The target is VapC, a bacterial ribonuclease that serves as the toxin in a toxin–antitoxin pair.

Target sequence: MSWLLDTNVLSEPHQRTPNRKVMDWLDAQPEAEMFVCAITLGELQSGAARLPEGPKRRRLLNWLNNDLRQRFAGRILPVDERVSLAWGNLLAANWRQPLPTVDSLIAATALAHGLTLATRNTQDMARTGASLFNPWEE

The starting binder is a 91-residue miniprotein: MSLFEKKKKKFKKLRKELAKASPDDKGDRIIRDFLTDNKLSHWDLEYLIEYLDDDDDDDDDDDDDDVDSEKVRKAARKSKTFRKLKKALNQ

Modelled complex:
Amino acid sequence: MSWLLDTNVLSEPHQRTPNRKVMDWLDAQPEAEMFVCAITLGELQSGAARLPEGPKRRRLLNWLNNDLRQRFAGRILPVDERVSLAWGNLLAANWRQPLPTVDSLIAATALAHGLTLATRNTQDMARTGASLFNPWEE
Amino acid sequence: MSLFEKKKKKFKKLRKELAKASPDDKGDRIIRDFLTDNKLSHWDLEYLIEYLDDDDDDDDDDDDDDVDSEKVRKAARKSKTFRKLKKALNQ
């Protein structure tokens, strides 16, 4: 099974007290089956750049820009024409009750590439029709 | 017990051993043996670096072991194995 990892899944190893189920799940998956949306890189950059200046901020920015991006080279999915058209279809299907923009772009990426979205926020994604998995739950 | 919980117990033991080794050069051997003896994923290594070398002195009192975090960081930072690990993960 191939996965689209969102921000909260990728951030979990860097937490003080990571959730054991998430860490076990990450260990169980082949890295080649894992993909990252380009928008998620922006979310990670924003989260790290908002930290106070110091070693942790520098370490997370270096990790993002030099480790994560190299590990996932070829598996970082852009918001290209394919994803944008899938996103337009999501917007149209949810015209009366608009989806949050960033979430809908991530879900459109999962749909366009046939991936299961691994996220803590499955409730927010429920209307997208994307395949969802929450590694925090039993 | 989950795999991560088993690993976390081993990380806590490593932390205690590093604090005891802080006055001498045994820290590098302790880290090298730990990495050799345990099968750690890239995700585990991201956590381990955070756990041993975080300059945030808000000690996690959940450890409840009275281990001196400054001694742990000092021993880890003196270890060439740990420095190579951080460079390999670009951290």
């Amino acid at each position: 099974m191939s996965w689209l990892l969102d921000t909260n899944v990728l951030s979990e190893p860097h937490q003080r007290t990571p959730n054991r189920k998430v860490m076990d799940w990450l260990d169980a998956q082949p890295e080649a089956e894992m993909f990252v949306c380009a928008i998620t890189l922006g979310e990670l950059q924003s989260g790290a750049a908002r930290l106070p200046e110091g070693p942790k901020r520098r370490r997370l920015l270096n990790w993002l820009n030099n480790d994560l991006r190299q590990r996932f080279a070829g598996r970082i999915l852009p918001v290209d024409e394919r994803v944008s058209l899938a996103w337009g279809n999501l917007l149209a299907a949810n015209w009366r009750q608009p989806l949050p923009t960033v979430d809908s772009l991530i879900a459109a990426t999962a749909l366009a590439h046939g991936l299961t979205l691994a996220t803590r926020n499955t409730q927010d994604m429920a209307r997208t029709g994307a395949s969802l998995f929450n590694p925090w739950e039993e | 017990m989950s795999l991560f919980e088993k690993k976390k117990k081993k990380f806590k033991k490593l932390r205690k051993e590093l604090a005891k080794a802080s006055p001498d050069d045994k820290g590098d051997r302790i880290i090298r043996d730990f990495l050799t003896d345990n099968k750690l994923s890239h995700w585990d290594l991201e956590y381990l670096i955070e756990y041993l070398d975080d300059d945030d002195d808000d000690d996690d009192d959940d450890d409840d072991d009275d281990v001196d975090s400054e001694k742990v960081r000092k021993a880890a930072r003196k270890s060439k194995t740990f420095r190579k690990l951080k460079k390999a993960l670009n951290q």

The site spans target residues 13 to 27, a stretch of loop and helix, and a helical face from P55 to F72, with charged side chains surrounding nonpolar ones. All structures and binding outcomes here are computational estimates, and none has been measured. The starting design is the current lead until a variant displaces it.

Q: Would L to K at position 3 with F to M at position 4 outcompete the current lead? In the binder's first helix, L3 and F4 hydrogen-bond through their backbones to target D24, and F4 rests on target P18, R20 and M23.

A: No, it is predicted to lose badly, with no reliable placement on the target. Losing the aromatic ring may matter, but the two replacements cannot be separated.

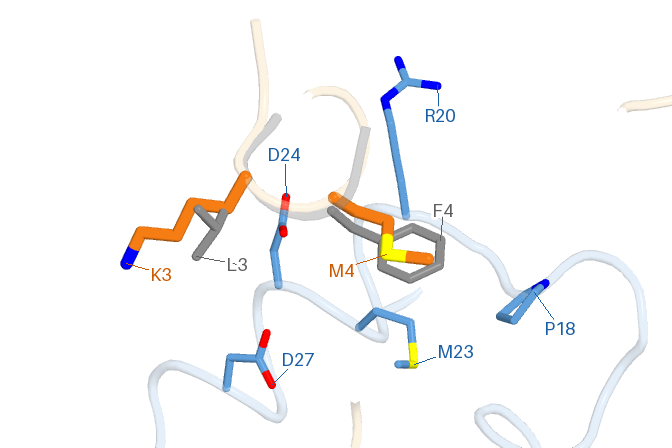
L to K at position 3 and F to M at position 4 near target P18, R20, M23 and D24, with old side chains gray, new ones orange and target residues blue. Here and below, any dashes link polar atoms that lie close in one sampled model; a bond that most other predictions lack is treated as absent in the text.

Q: What is the binding outcome of K to I at position 7 with E to L at position 46? Binder K7 forms a salt bridge with target D27. Binder E46, in the third helix, hydrogen-bonds to target H14 and W63 and pairs with target R71.

A: A predicted reduction, and the binding arrangement becomes uncertain. Neither nonpolar side chain can supply those polar contacts, a likely cause.

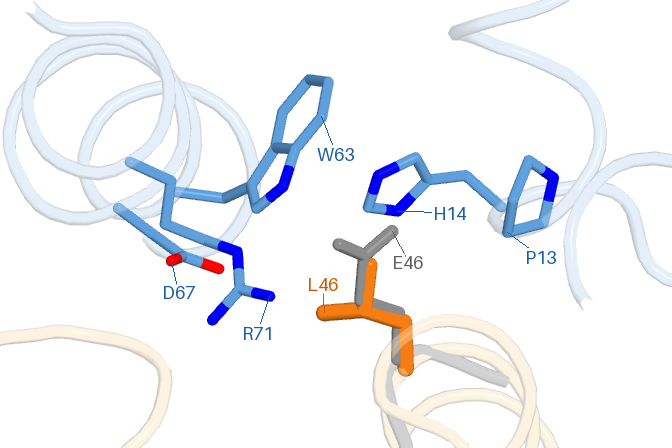
E to L at position 46, with target H14, W63, D67 and R71.

Q: Is D to E at position 55 a gain, loss or wash? This binder loop residue leans on target P55.

A: A wash in the model. Glutamate keeps the charge and the same contact, so its extra length apparently adds nothing.

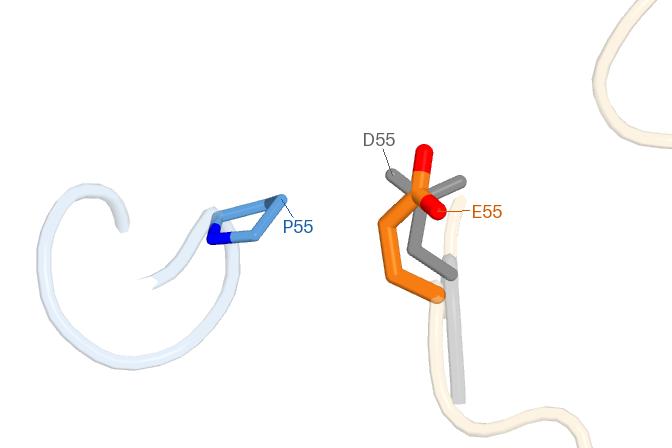
D to E at position 55 beside target P55.

Q: Does affinity rise or fall with L to A at position 3 and F to Y at position 4? Both binder residues bond to target D24 through their backbones, and F4 covers target P18, R20 and M23.

A: Predicted affinity falls. Binder A3 only grazes target D24, while Y4 keeps the old contacts except target P18. Either change could be responsible.

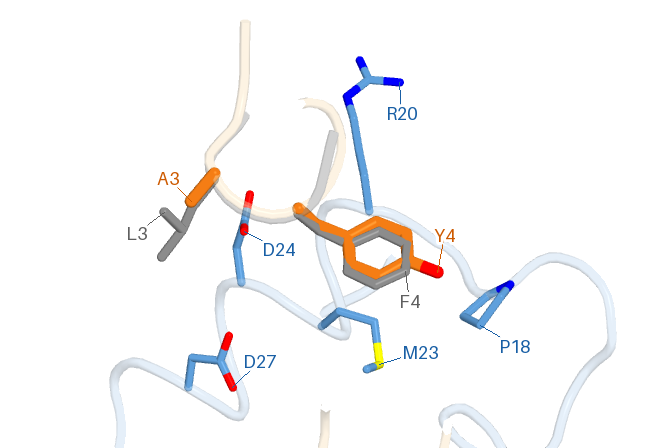
L to A at position 3 and F to Y at position 4, with target P18, R20, M23 and D24.

Q: Would F to Y at position 4 alone beat the current lead, whose phenylalanine lies against target P18, R20 and M23?

A: No, it is expected to lose. Tyrosine again misses target P18, suggesting that its hydroxyl suits this largely nonpolar patch poorly. This replacement is enough to cause a decline without the alanine.

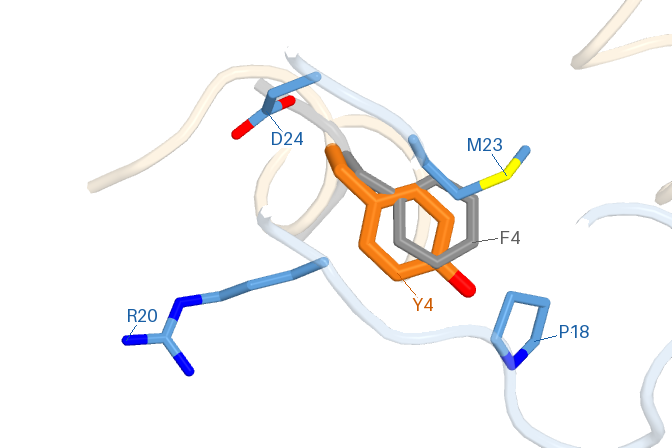
F to Y at position 4 among target P18, R20, M23 and D24.

Q: What comes of D to Y at position 56, where the binder's loop makes a salt bridge with target R16?

A: No meaningful shift in predicted binding. Tyrosine just brushes target R16, and binder E50 gains a hydrogen bond to target H14. The salt bridge seems dispensable, or its loss is offset.

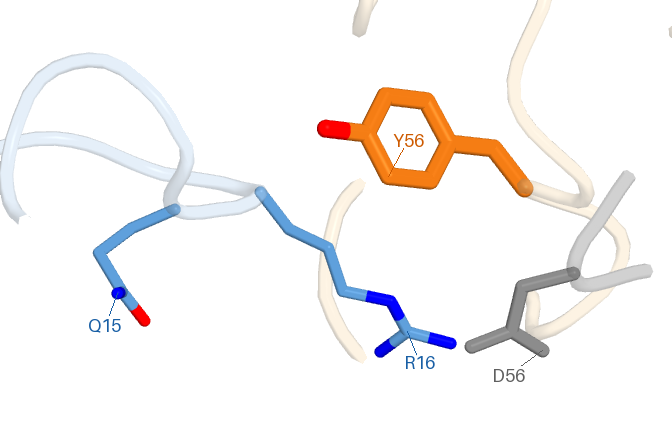
D to Y at position 56 near target Q15 and R16, with the old binder laid onto the new pose.

Q: Gain, loss or wash for H to D at position 42 with E to W at position 46? Binder H42 hydrogen-bonds to target D67 and R71, and binder E46 engages target H14, W63 and R71.

A: A large predicted loss, leaving no dependable pose. Aspartate may repel target D67, and tryptophan puts bulk where a salt bridge was, though the blame cannot be divided.

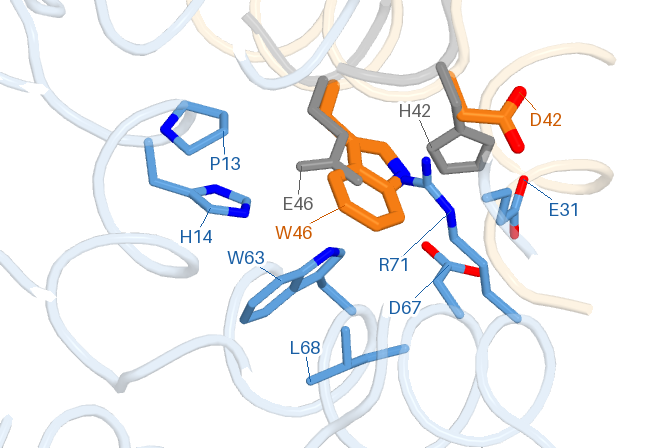
H to D at position 42 and E to W at position 46, with target H14, W63, D67 and R71.

Q: Does the binder gain or lose affinity with K to Y at position 8 and Q to W at position 91? Its K8 hardly reaches target T17, and its terminal Q91 sits on target R59 and W63.

A: It gains predicted affinity, and both replacements carry forward into the current lead. Binder W91 spreads across target H14, R59, W63 and D67, with hydrogen bonds to D67 and, through its backbone, to target N62. Binder Y8 makes no lasting contact. The broad indole ring is the likelier contributor, but is not tested alone.

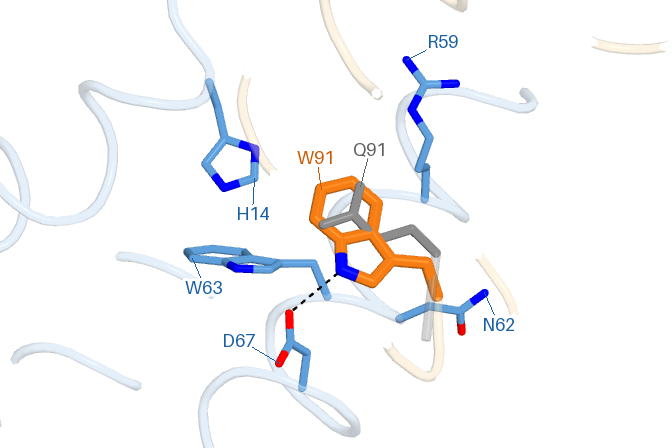
Q to W at position 91 among target H14, R59, N62, W63 and D67.

Q: Would E to W at position 5 with L to F at position 89 outcompete the current lead? Binder E5 forms a salt bridge with target R20, and binder L89 skims target D67.

A: No, it is modelled as far weaker, with no trustworthy pose. The lost charge pair or crowding by either ring could explain this.

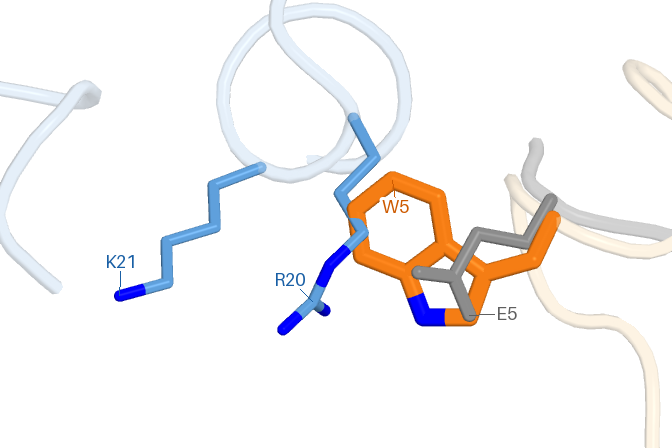
E to W at position 5 near target R20 and K21, with the variant laid onto the earlier design's pose.

Q: What is the outcome of D to Q at position 44 with Y to H at position 47? In the third helix, binder D44 sits near the similarly negative target D27. Binder Y47 lies on target P13 and P18 and bonds to the backbone of target R16.

A: A predicted improvement, so both join the current lead. Binder Q44 hydrogen-bonds to target D27, while H47 bonds to the backbone of target P13 and Q15 and stays on P18. Binder K7 loses its salt bridge. Relieved repulsion and a closer fit to the target's loop are both plausible reasons.

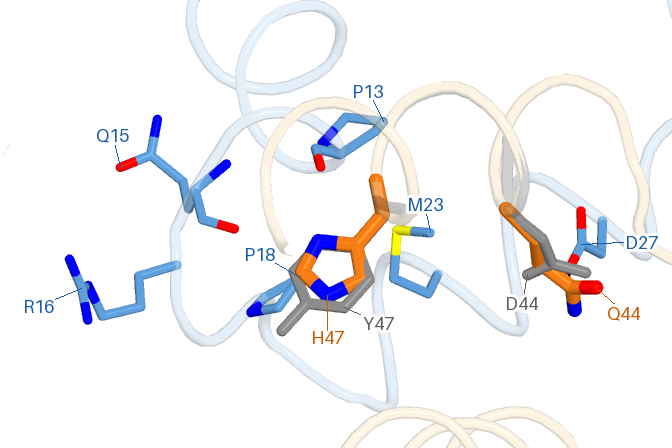
D to Q at position 44 and Y to H at position 47, with target P13, Q15, P18 and D27.

Q: Is E to P at position 5 with D to N at position 55 a gain, loss or wash? Binder E5 pairs with target R20, and binder D55 touches target P55.

A: A heavy computed loss, without a credible pose. Both negative charges disappear and proline may distort the first helix, but no single cause is isolated.

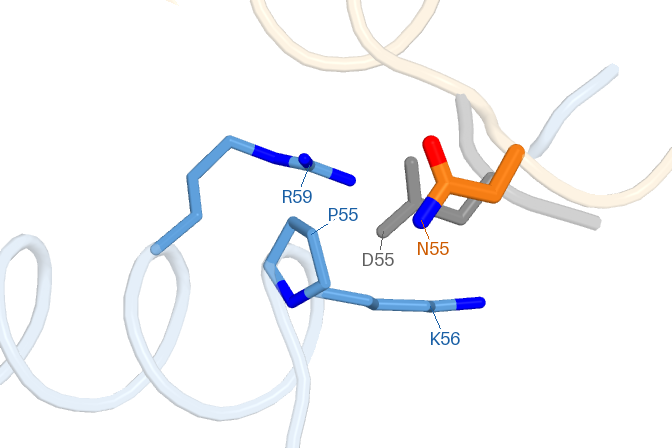
D to N at position 55 near target P55, K56 and R59.

Q: Does N to M at position 90 raise or lower affinity? This binder loop residue contacts target N66 and hydrogen-bonds to target Q70.

A: Neither, by prediction. Methionine keeps the backbone bond to target N66 and lies against both residues, perhaps trading the side-chain hydrogen bond for comparable packing.

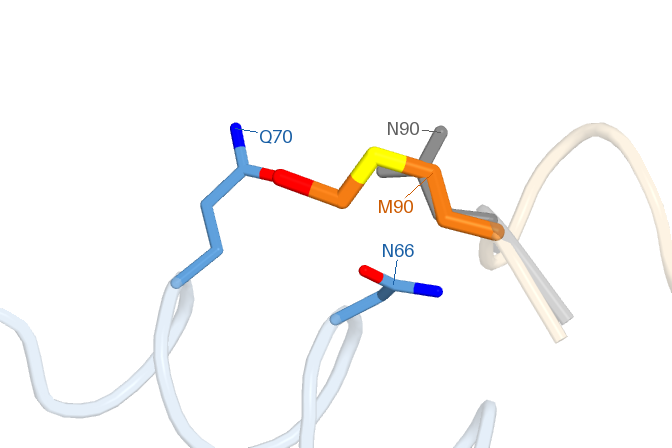
N to M at position 90 beside target N66 and Q70.

Q: Would E to A at position 46 with H to Q at position 47 overtake the current lead? Binder E46 links target H14, W63 and R71, and binder H47 holds the backbone of target P13 and Q15.

A: No, it is expected to lose by a wide margin, and no convincing pose emerges. Alanine cannot make glutamate's bonds, and glutamine lacks histidine's ring. Every variant replacing binder E46 so far has declined, though always with a second replacement.

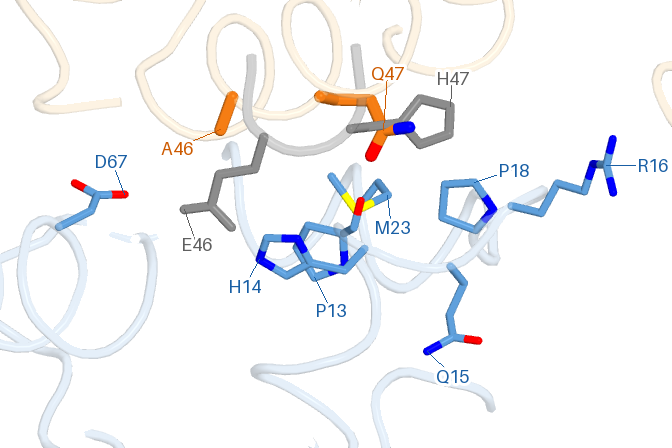
E to A at position 46 and H to Q at position 47, with target P13, H14, Q15 and P18.

Q: What follows from R to K at position 15 with E to Y at position 50? Binder R15 lies near the positive target R16. Binder E50 hydrogen-bonds to target H14 and forms a salt bridge with target R59.

A: Reduced predicted binding. Binder K15 has no steady contact, and Y50 settles on target H14, Q15 and R16. Binder D54 picks up target R59, but binder H42 loses its bond to target R71. The new packing probably fails to repay the lost polar contacts.

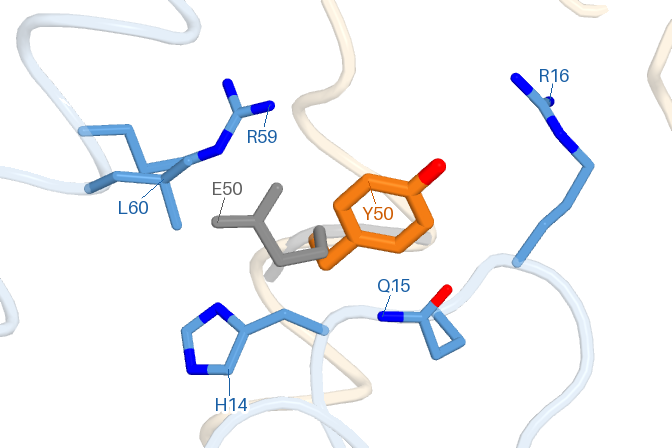
E to Y at position 50, with target H14, Q15, R16 and R59.

Q: Gain, loss or wash for H to Y at position 42, where the binder's histidine nestles against target D67 and R71 and hydrogen-bonds to both?

A: A large predicted loss from this replacement alone, with no reliable pose. Tyrosine is longer and probably cannot reproduce the compact imidazole's bonding geometry.

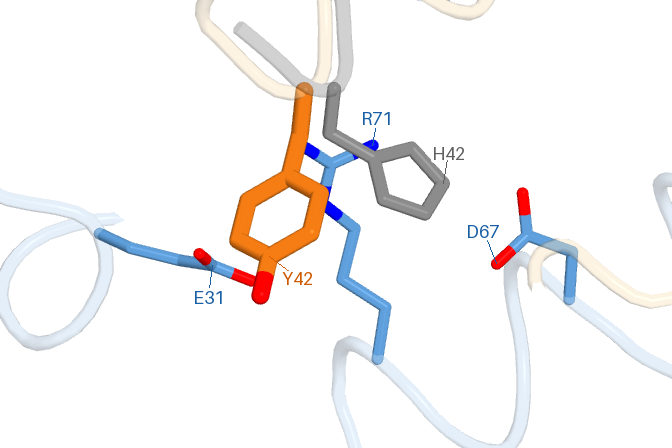
H to Y at position 42 near target E31, D67 and R71.

Q: Is affinity gained or lost with L to D at position 3? In the current lead, this binder leucine makes only glancing contact with target D24.

A: The model shows a gain, and the aspartate is kept. The contacts do not explain it: binder D3 lies near the like-charged target D27, and although binder W43 gains packing on target M34, hydrogen bonds to target H14 and Q70 disappear.

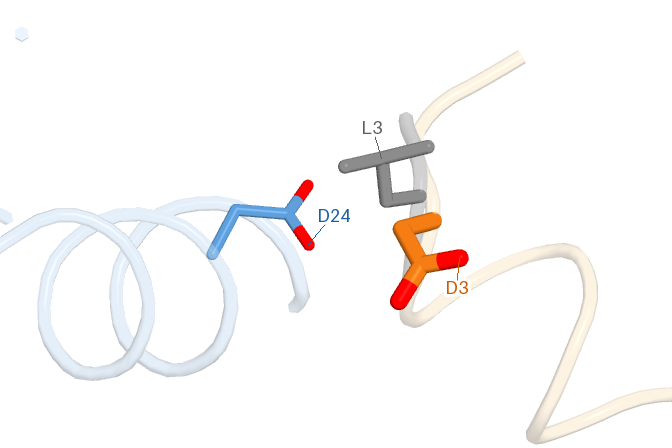
L to D at position 3 beside target D24.

Q: Would H to Y at position 42 with D to E at position 54 outcompete the current lead? Binder H42 bridges target D67 and R71, and binder D54 pairs with target R16.

A: No, it is predicted to fall far behind, its placement unresolved. The tyrosine could account for this, given its effect alone, so little is learned about position 54.

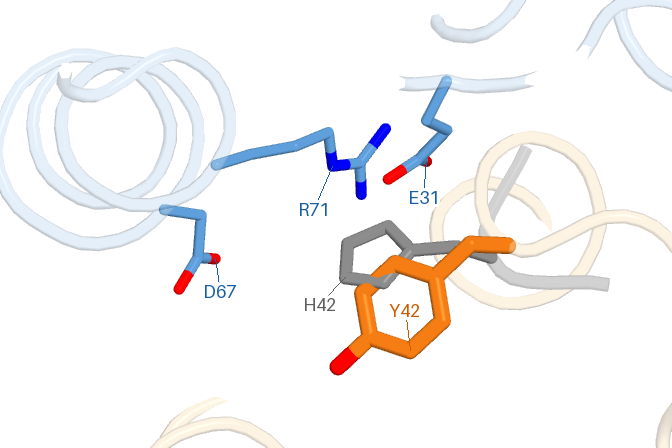
H to Y at position 42, shown with target E31, D67 and R71.

Q: What is the binding outcome of E to Q at position 5 with H to Y at position 42? Binder E5 rests on target R20, and binder H42 bonds to target D67 and R71.

A: A steep predicted reduction, again without a dependable pose. The tyrosine is the likely cause and masks any effect of the glutamine.

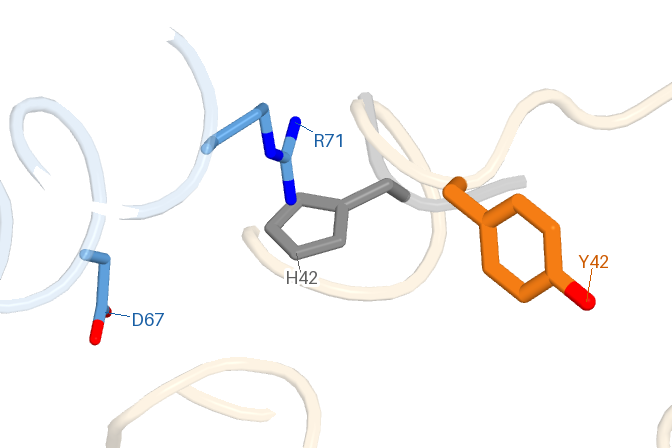
H to Y at position 42 next to target D67 and R71.

The best design overall carries L to D at position 3, K to Y at position 8, D to Q at position 44, Y to H at position 47 and Q to W at position 91. It is predicted to bind far better than the starting design, with a confidently modelled interface.

Final sequence: MSDFEKKYKKFKKLRKELAKASPDDKGDRIIRDFLTDNKLSHWQLEHLIEYLDDDDDDDDDDDDDDVDSEKVRKAARKSKTFRKLKKALNW

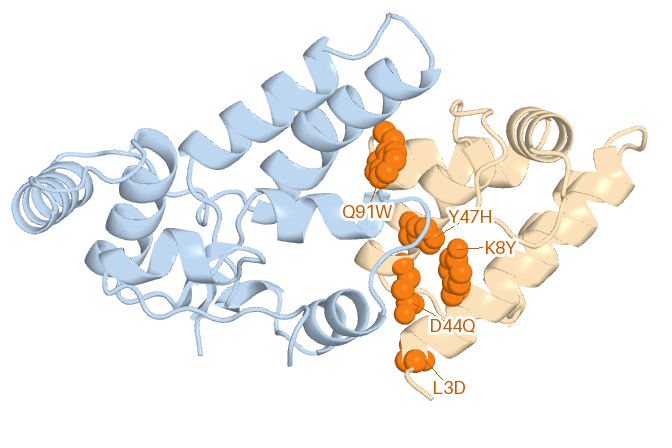
The whole final complex, with the target pale blue, the binder pale orange and side chains that differ from the start as orange spheres.

For this target, the predictions favor a polar third helix flanked by aromatic anchors. On that helix, they favor binder H42 between target D67 and R71, glutamates at 46 and 50 facing target R71 and R59, a neutral amide at 44 beside target D27, and histidine at 47 along the target's loop backbone. Of these, only position 42 is tested alone.

The anchors are binder F4 on target P18, R20 and M23, and binder W91 across target H14, R59 and W63. Binder W43, never varied, also covers the nonpolar patch of target L10, L26, M34 and F72. Aspartate is favored at binder position 3 for unclear reasons, while positions 55, 56 and 90 each tolerate a replacement without benefit.

The predictions argue most directly against tyrosine at binder positions 4 and 42. More tentatively, since the evidence comes from paired replacements, they discourage giving up the glutamates at 5, 46 and 50, which face target arginines.